Designing a nanobody against an ArsR family regulator

The target is an ArsR family transcriptional regulator from Actinomycetes.

Target sequence: MVVDELPCEDEQTDLLFHALADATRRDIVRRVLVQEASVSALAAHYAMSFAAVQKHVAVLERAHLVVKQRRGREQIVHGHVDALRRAARLLAALEELWRGRADRMAAVLAELDPDGGTPPDAPAPPAAPDGVPA

Starting nanobody, numbered sequentially rather than by an antibody scheme: QVQLVESGGGLVQAGGSLRLSCAASGSISSNYAAGWYRQAPGKQRELVATISSRGIPDYADSVKGRFTISRDNAKNTVYLQMNSLKPEDTAVYYCRHVVQDGDDYYDYWGQGTQVTVSS

Backbone model:
Amino acid sequence: MVVDELPCEDEQTDLLFHALADATRRDIVRRVLVQEASVSALAAHYAMSFAAVQKHVAVLERAHLVVKQRRGREQIVHGHVDALRRAARLLAALEELWRGRADRMAAVLAELDPDGGTPPDAPAPPAAPDGVPA
Amino acid sequence: QVQLVESGGGLVQAGGSLRLSCAASGSISSNYAAGWYRQAPGKQRELVATISSRGIPDYADSVKGRFTISRDNAKNTVYLQMNSLKPEDTAVYYCRHVVQDGDDYYDYWGQGTQVTVSS
């Protein structure tokens, strides 16, 4: 497959999980979901340079986990719950694909042998498709 | 060029109090976040407290309830009131201002002031 066959959704999923794969960025998200913060206040809090904080915020913003809003001569960082909900849905969908595969296999085996079970012969599959909570 | 001057450090007995001040020498807008940091000999510098440009404070767990950060925008001065001091609070205390002015930013550090808490 050529690179441009992938939908933009796969790229956004990659950005989302890349953004969350850093402990500092996860802590930034947690803080700004509780209370918005300027980039300068985040720099002070993490004892980082302003430029280092801006890099983290840029990664989070590309992933739609935060939004920067100009307020006077500062940039204020707000958390975005929608991106976190998308991450949660993606993880739940993976788990459900696994559960759904296991349930479908069990149902097939029950139809083939209604009087008794065959031994559980399939390893647990990946999570089932979307739409079924864990 | 802005310089930060810390004052108010010194020697104090455990249980006592000190008030640190950090005054900006020179013209600086009130549009800054500030912080206090400390470094004991042989240890890494650690955050003590921060205050946003709008006056929102935040504290390290080790000092919550004992220390209070505040600011006086008219004097461009940040204070750290330190109560119930313990020997483990002994360190050099550094003040920092982080200023964002549109697309530009400025990061100023003080020279540090010694705080010594005796048993």

Every structure and change in binding described here is a computational prediction, unconfirmed by measurement.

Q: Round 1 tries N31W/T50I/D101T. In the starting nanobody, N31 in CDR1 rests against target E74, T50 in CDR2 against target A44, and D101 in CDR3 forms a salt bridge with target R73. Might this variant be expected to bind more poorly?

A: Yes, much poorer binding is expected, and the starting design stays. No reliable bound structure emerges. Added bulk and the removal of an attractive charge are both plausible causes.

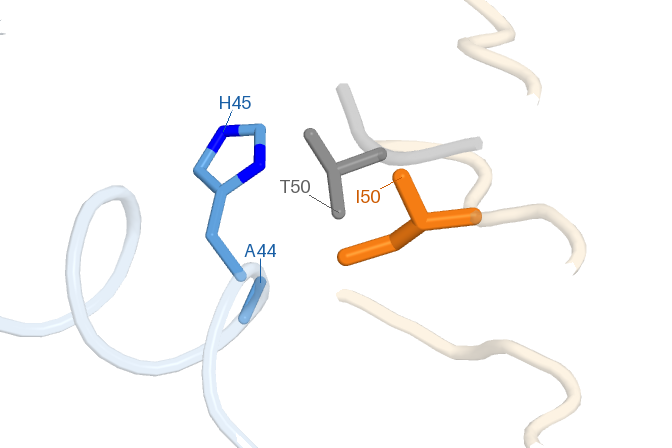
T50I beside target A44 and H45, with the old side chain in gray, the new one in orange and the target's residues in blue. The close-ups each come from a single predicted structure, whose polar contacts are dashed; some don't hold up in repeat predictions, and the text doesn't count them.

Q: Round 2 makes Q100E in CDR3. The glutamine lies against target F50, E74 and Q75 and hydrogen bonds to the Q75 backbone. Does predicted binding rise?

A: Yes, it rises, and Q100E is carried forward. The glutamate keeps the Q75 backbone bond and the contacts with F50 and E74, and adds hydrogen bonds to the backbone and side chain of target S40. A carboxylate is a good acceptor for backbone NH and hydroxyl groups, which probably outweighs having the negative target E74 nearby.

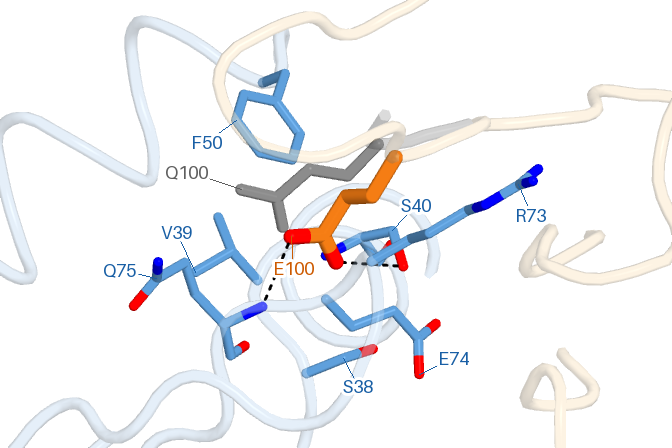
Q100E among target S40, F50, E74 and Q75.

Q: Round 3 combines S30D/S53Q/Y105H. S30 in CDR1 has no lasting target contact, S53 in CDR2 hydrogen bonds to target E74, and Y105 in CDR3 leans on target F50. Is predicted binding up, down or flat?

A: Up, and all three substitutions join the best design so far. D30 forms a salt bridge with target R73, Q53 hydrogen bonds to target S38 and S40 while resting on E74, and H105 still meets target F50. Elsewhere, binder V98 picks up target A44, and binder E100 is no longer close to the charge of target E74. The new charge pair and glutamine's longer reach may both help, but their effects cannot be separated.

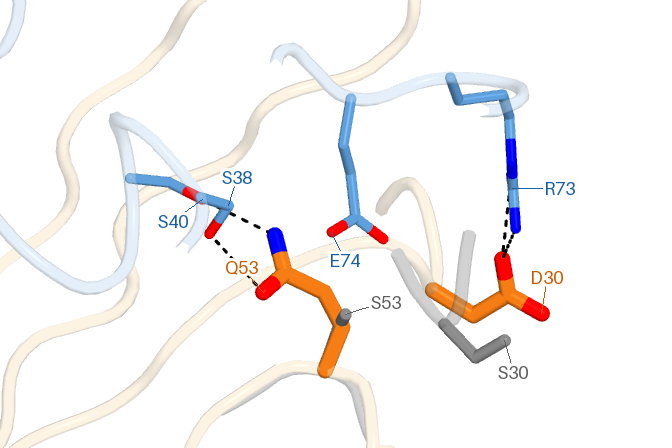
S53Q and S30D with target S38, S40, R73 and E74.

Q: Round 4 tests N31Y/S52F/Q53Y. N31 now contacts target R73 and hydrogen bonds to E74, S52 in CDR2 grazes target A41, and Q53 bonds to target S38 and S40. Are these substitutions tolerated without loss of predicted affinity?

A: No, predicted affinity drops sharply, and they are set aside. The variant cannot be placed on the target with confidence. Three aromatic rings may be too much for a patch served by smaller polar side chains.

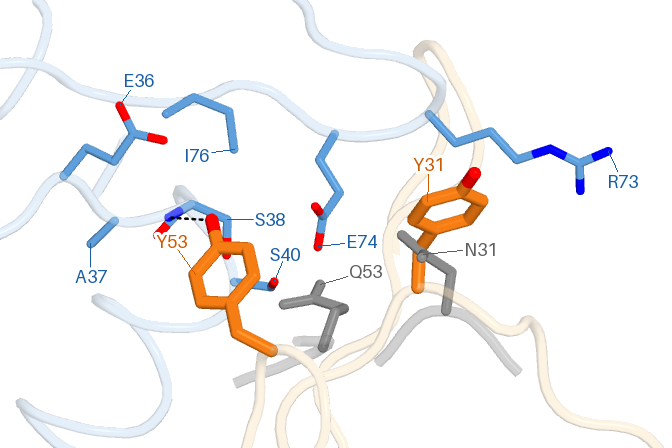
Q53Y and N31Y near target S38, S40, R73 and E74.

Q: Round 5 brings D30E/N31D/D101E. D30 pairs with target R73, N31 hydrogen bonds to target E74, and D101 at this stage only brushes R73. Is the variant predicted to retain, exceed or fall short of the binding of the best design so far?

A: It should fall far short, so it is dropped. E101 makes a salt bridge with target R73, but E30 loses its own, D31 puts a negative charge beside target E74, and binder V98 leaves target A44. A likely reading is that acids need precise placement here, because the target's positive R73 has a negative neighbor.

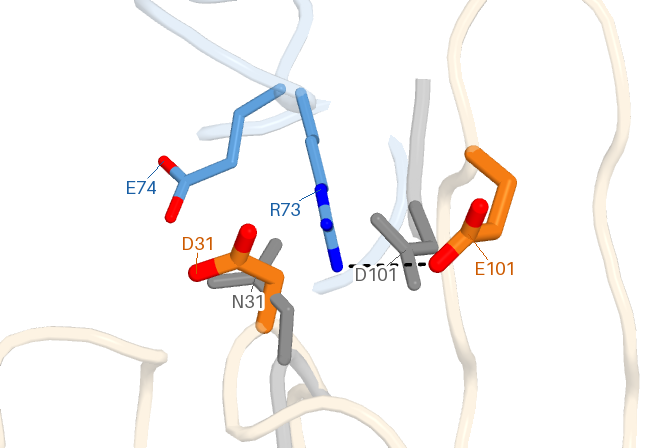
N31D and D101E beside target R73 and E74.

Q: Round 6 makes G35S at the end of CDR1, where the glycine has no consistent contact with the target. Might this variant be expected to bind more poorly?

A: No, binding should be similar, and the best design so far is unchanged. S35 sits against target A44 and hydrogen bonds to its backbone. Binder Y37 gains a bond to the backbone of target A47, and binder V98 reaches target A43. However, binder T50 loses target A44 and binder D58 loses its bond to target H45, so the gains and losses may cancel.

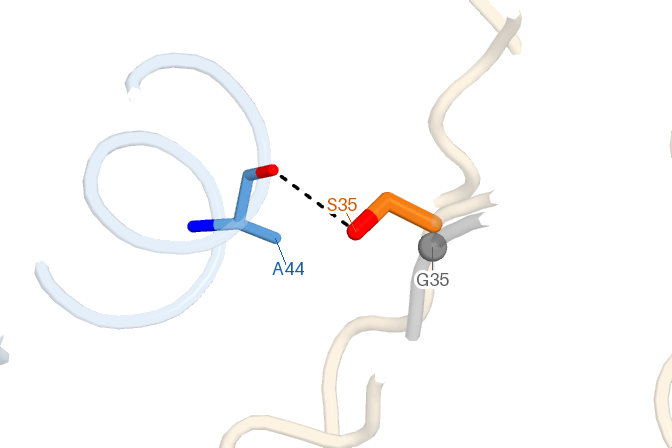
G35S next to target A44.

Q: Round 7 tries A33Q/E100F. A33 in CDR1 nestles against target S40 and A41, while E100 hydrogen bonds to target S40 and Q75. Does predicted binding rise?

A: No, it falls steeply, and neither substitution is kept. There is no trustworthy complex to inspect. Phenylalanine cannot make the glutamate's side-chain hydrogen bonds, and glutamine may not fit in the alanine's space.

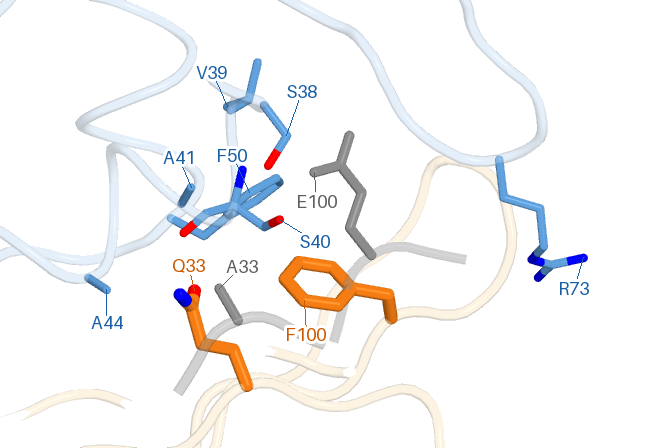
E100F and A33Q with target S40, A41 and F50.

Q: Round 8 combines A33S/D58N/D101Q. A33 touches target S40 and A41, and D101 skims target R73. D58 in CDR2 forms a salt bridge with target R31 and a hydrogen bond with target H45. Is predicted binding up, down or flat?

A: Down by a wide margin, and the variant is discarded. S33 adds hydrogen bonds to target S40 and the A41 backbone, but N58 hardly reaches its former partners and Q101 has no stable contact. Binder G102 loses its backbone bond to target R73, and binder N31 trades packing against target E74 for a bond to the R73 backbone. Binder V98 gains target A43 and F50. The lost salt bridge is a reasonable suspect, though it is not tested alone.

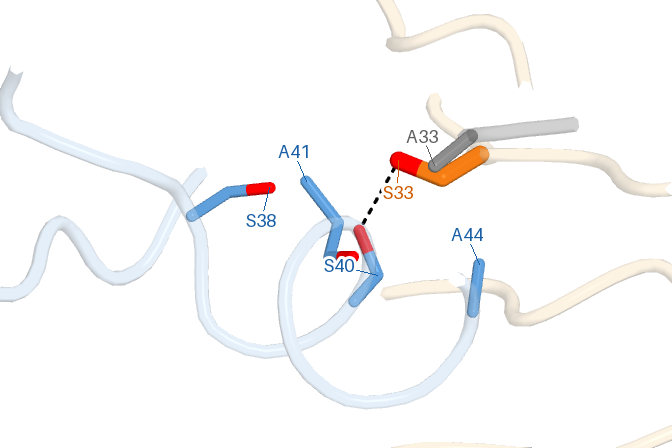
A33S among target S38, S40, A41 and A44.

Q: Round 9 tests R54S/E100N/G102D. R54 in CDR2 sits near the similarly charged target R71, E100 bonds to target S40 and Q75, and G102 in CDR3 pairs backbone to backbone with target R73. Is the set tolerated without loss of predicted affinity?

A: No, a large loss is predicted, and the set is not adopted. The binding geometry is uncertain. Any relief from removing the arginine may be outweighed by a shorter, neutral residue at 100 or by giving up glycine's backbone freedom at 102.

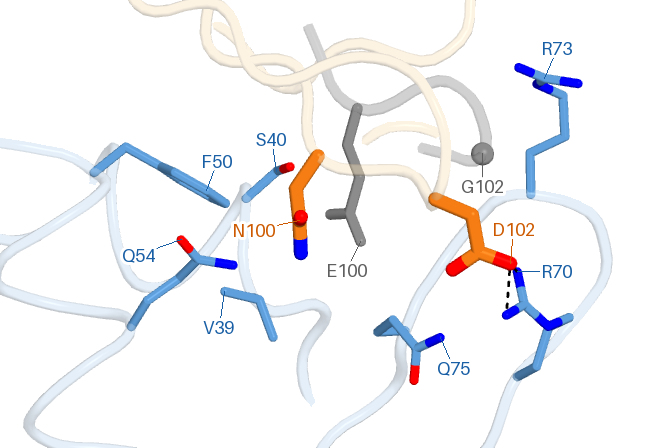
E100N and G102D near target S40, R70, R73 and Q75.

Q: Round 10 makes D101L alone, replacing an aspartate in only marginal contact with target R73. Should the variant retain, exceed or fall short of the binding of the best design so far?

A: It is predicted to fall short, so D101 stays. Leucine's contact with target R73 is just as marginal, so the contacts do not explain the result. The aspartate may attract the arginine even without a steady salt bridge.

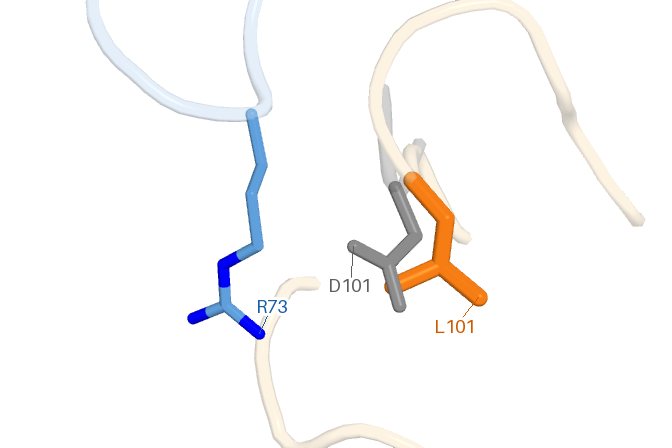
D101L beside target R73.

Q: Round 11 pairs G35S/R96K. G35 has no regular partner, and R96 in CDR3 hydrogen bonds to the backbone of target A43 and M48. Might this variant be expected to bind more poorly?

A: No, it should bind better, and both substitutions are carried forward. K96 keeps the arginine's backbone partners and adds target Y46, while S35 again bonds to the backbone of target A44. Binder Y37, in the framework, gains bonds to the backbone of target H45 and Y46 and settles against Y46. Binder A33 lets go of target S40, and binder V98 of target A44.

Since G35S alone made little difference, the gain appears to need the lysine, by itself or together with the serine. Its compact charged tip may suit the exposed carbonyls where this target helix ends.

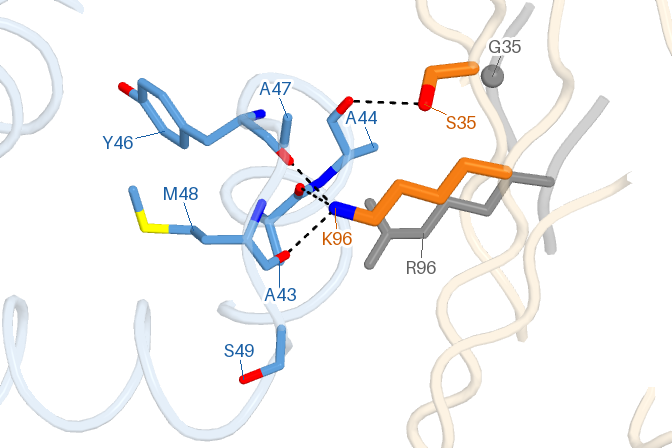
R96K and G35S with target A43, A44, Y46 and M48.

Q: Round 12 tries D58E/D101S. D58 engages target R31 and H45, and in the best design so far D101 again has a salt bridge with target R73. Does predicted binding rise?

A: No, it falls, and both aspartates remain. E58 preserves the salt bridge and hydrogen bond and also presses against target H45, whereas S101 scarcely reaches target R73. The missing charge at 101 seems the likelier cause, in line with round 10, although the longer acid at 58 could also carry a cost.

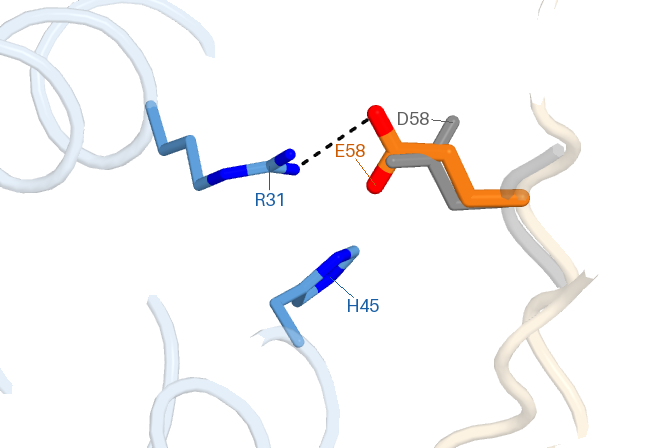
D58E with target R31 and H45.

Q: Round 13 combines D58G/V98Y. D58 holds target R31 and H45, and V98 in CDR3 fits against target S40, A43 and F50. Is predicted binding up, down or flat?

A: Far down, and the pair is left behind. No dependable binding arrangement is found. Glycine cannot supply the salt bridge, and tyrosine probably crowds the site that valine fills.

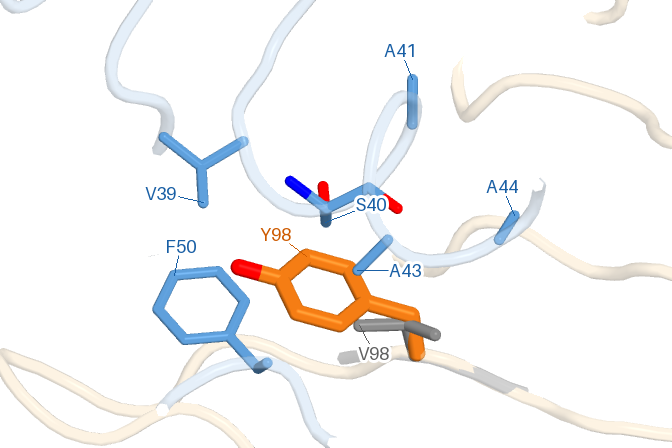
V98Y, overlaid on the earlier design's pose, near target S40, A43 and F50.

Q: Round 14 tests S52L/Q53N in CDR2. S52 lightly contacts target A41, while Q53 hydrogen bonds to target S40 and lies along E74. Is the pair tolerated without loss of predicted affinity?

A: No, the predicted loss is large, and neither is kept. L52 does settle onto target A41, but the shorter N53 has no steady partner. Binder A33 loses target A41, binder T50 loses a hydrogen bond to target H45, and binder R54 loses a salt bridge to target E74, whose charge is again close to binder E100. Extra bulk at 52, shorter reach at 53 or both may shift the loop.

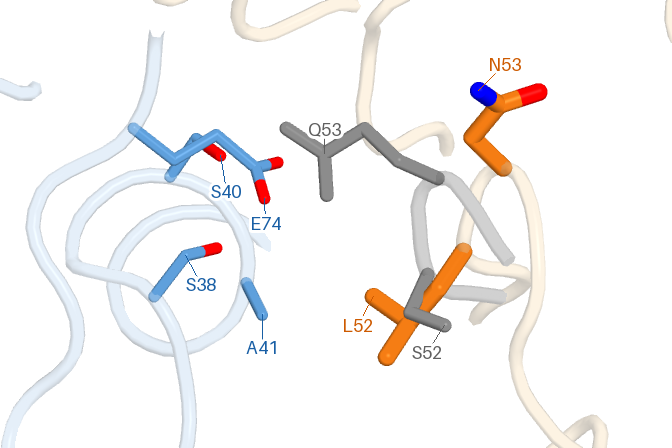
Q53N and S52L beside target S38, S40, A41 and E74.

Q: Round 15 brings A33F/D101E/D107I. A33 touches target A41, and D101 pairs with target R73. D107 in CDR3 lies against target S49 and F50 and hydrogen bonds to the F50 backbone. Should the variant retain, exceed or fall short of the binding of the best design so far?

A: It is expected to fall well short and is dropped. The model gives no convincing complex. A ring in the alanine's place and the removal of a hydrogen bond acceptor at 107 are both possible reasons.

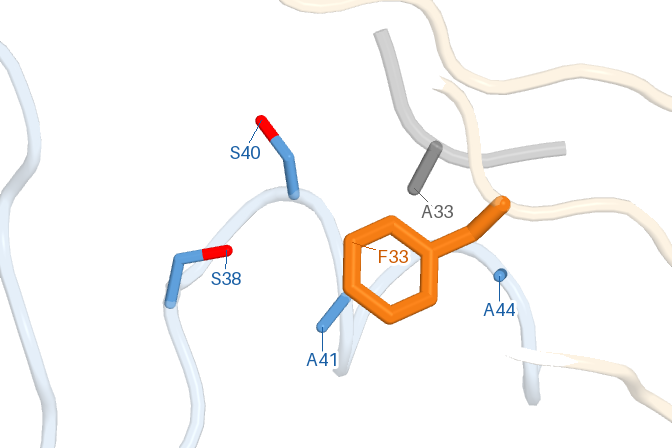
A33F among target S38, S40, A41 and A44.

Q: Round 16 tries A33F/D58N/K96F. A33 meets target A41, D58 engages target R31 and H45, and K96 bonds to the backbone of target A43, Y46 and M48. Might this variant be expected to bind more poorly?

A: Yes, far poorer binding is expected, and the best design so far stands. The variant's position on the target is unresolved. It removes two well-partnered charges and enlarges a small residue, any of which could be responsible.

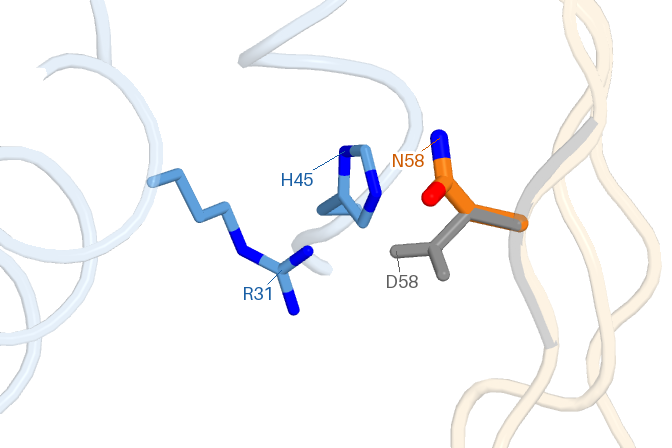
D58N, overlaid on the earlier design's pose, with target R31 and H45.

Q: Round 17 makes D107W alone, replacing the aspartate that contacts target S49 and F50 and bonds to the F50 backbone. Does predicted binding rise?

A: No, it falls sharply, and D107 stays. Tryptophan still touches target S49 but loses both the packing and the hydrogen bond with F50. The aspartate probably accepts that bond from an exposed NH at the start of a target helix, which tryptophan's side chain cannot do.

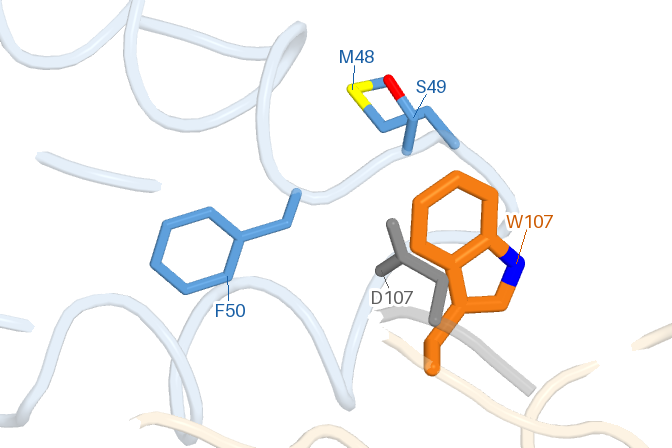
D107W beside target M48, S49 and F50.

The best design overall comes from round 11 and carries S30D/G35S/S53Q/R96K/Q100E/Y105H. It is predicted to bind far better than the starting nanobody, with a confidently modelled interface.

Final sequence: QVQLVESGGGLVQAGGSLRLSCAASGSISDNYAASWYRQAPGKQRELVATISQRGIPDYADSVKGRFTISRDNAKNTVYLQMNSLKPEDTAVYYCKHVVEDGDDHYDYWGQGTQVTVSS

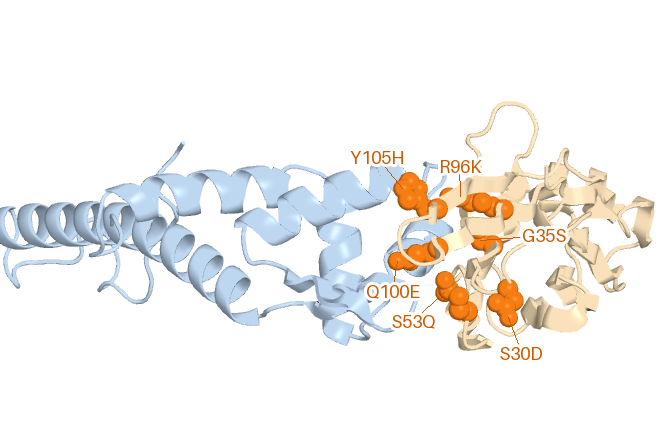
The whole final complex, with the target in pale blue, the binder in pale orange and side chains that differ from the start as orange spheres.

The predictions favor a binder whose polar side chains meet this target's exposed backbone. That means glutamate at 100 for target S40 and Q75, aspartate at 107 for target F50, and lysine at 96 for target A43, Y46 and M48, with binder S35 and Y37 bonding along the same stretch. Single substitutions support the choices at 100 and 107 most directly.

They also favor acids facing the target's arginines: binder D58 for R31, binder D30 and D101 for R73, and the untested binder D103 for R70. Around target E74, the preferred design uses neutral polar N31 and Q53 and a positive R54. Small binder residues A33, T50 and V98 cover the target helix running from S40 to H45, while binder H105 rests on target F50.

The predictions argue against leucine at 101, tryptophan at 107 and, more broadly, giving up partnered charges. With less certainty, because these changes were tried only in combination, they also discourage an acid at 31, shorter side chains at 53 and 100, and bulky ones at 31, 33, 52, 53 and 98.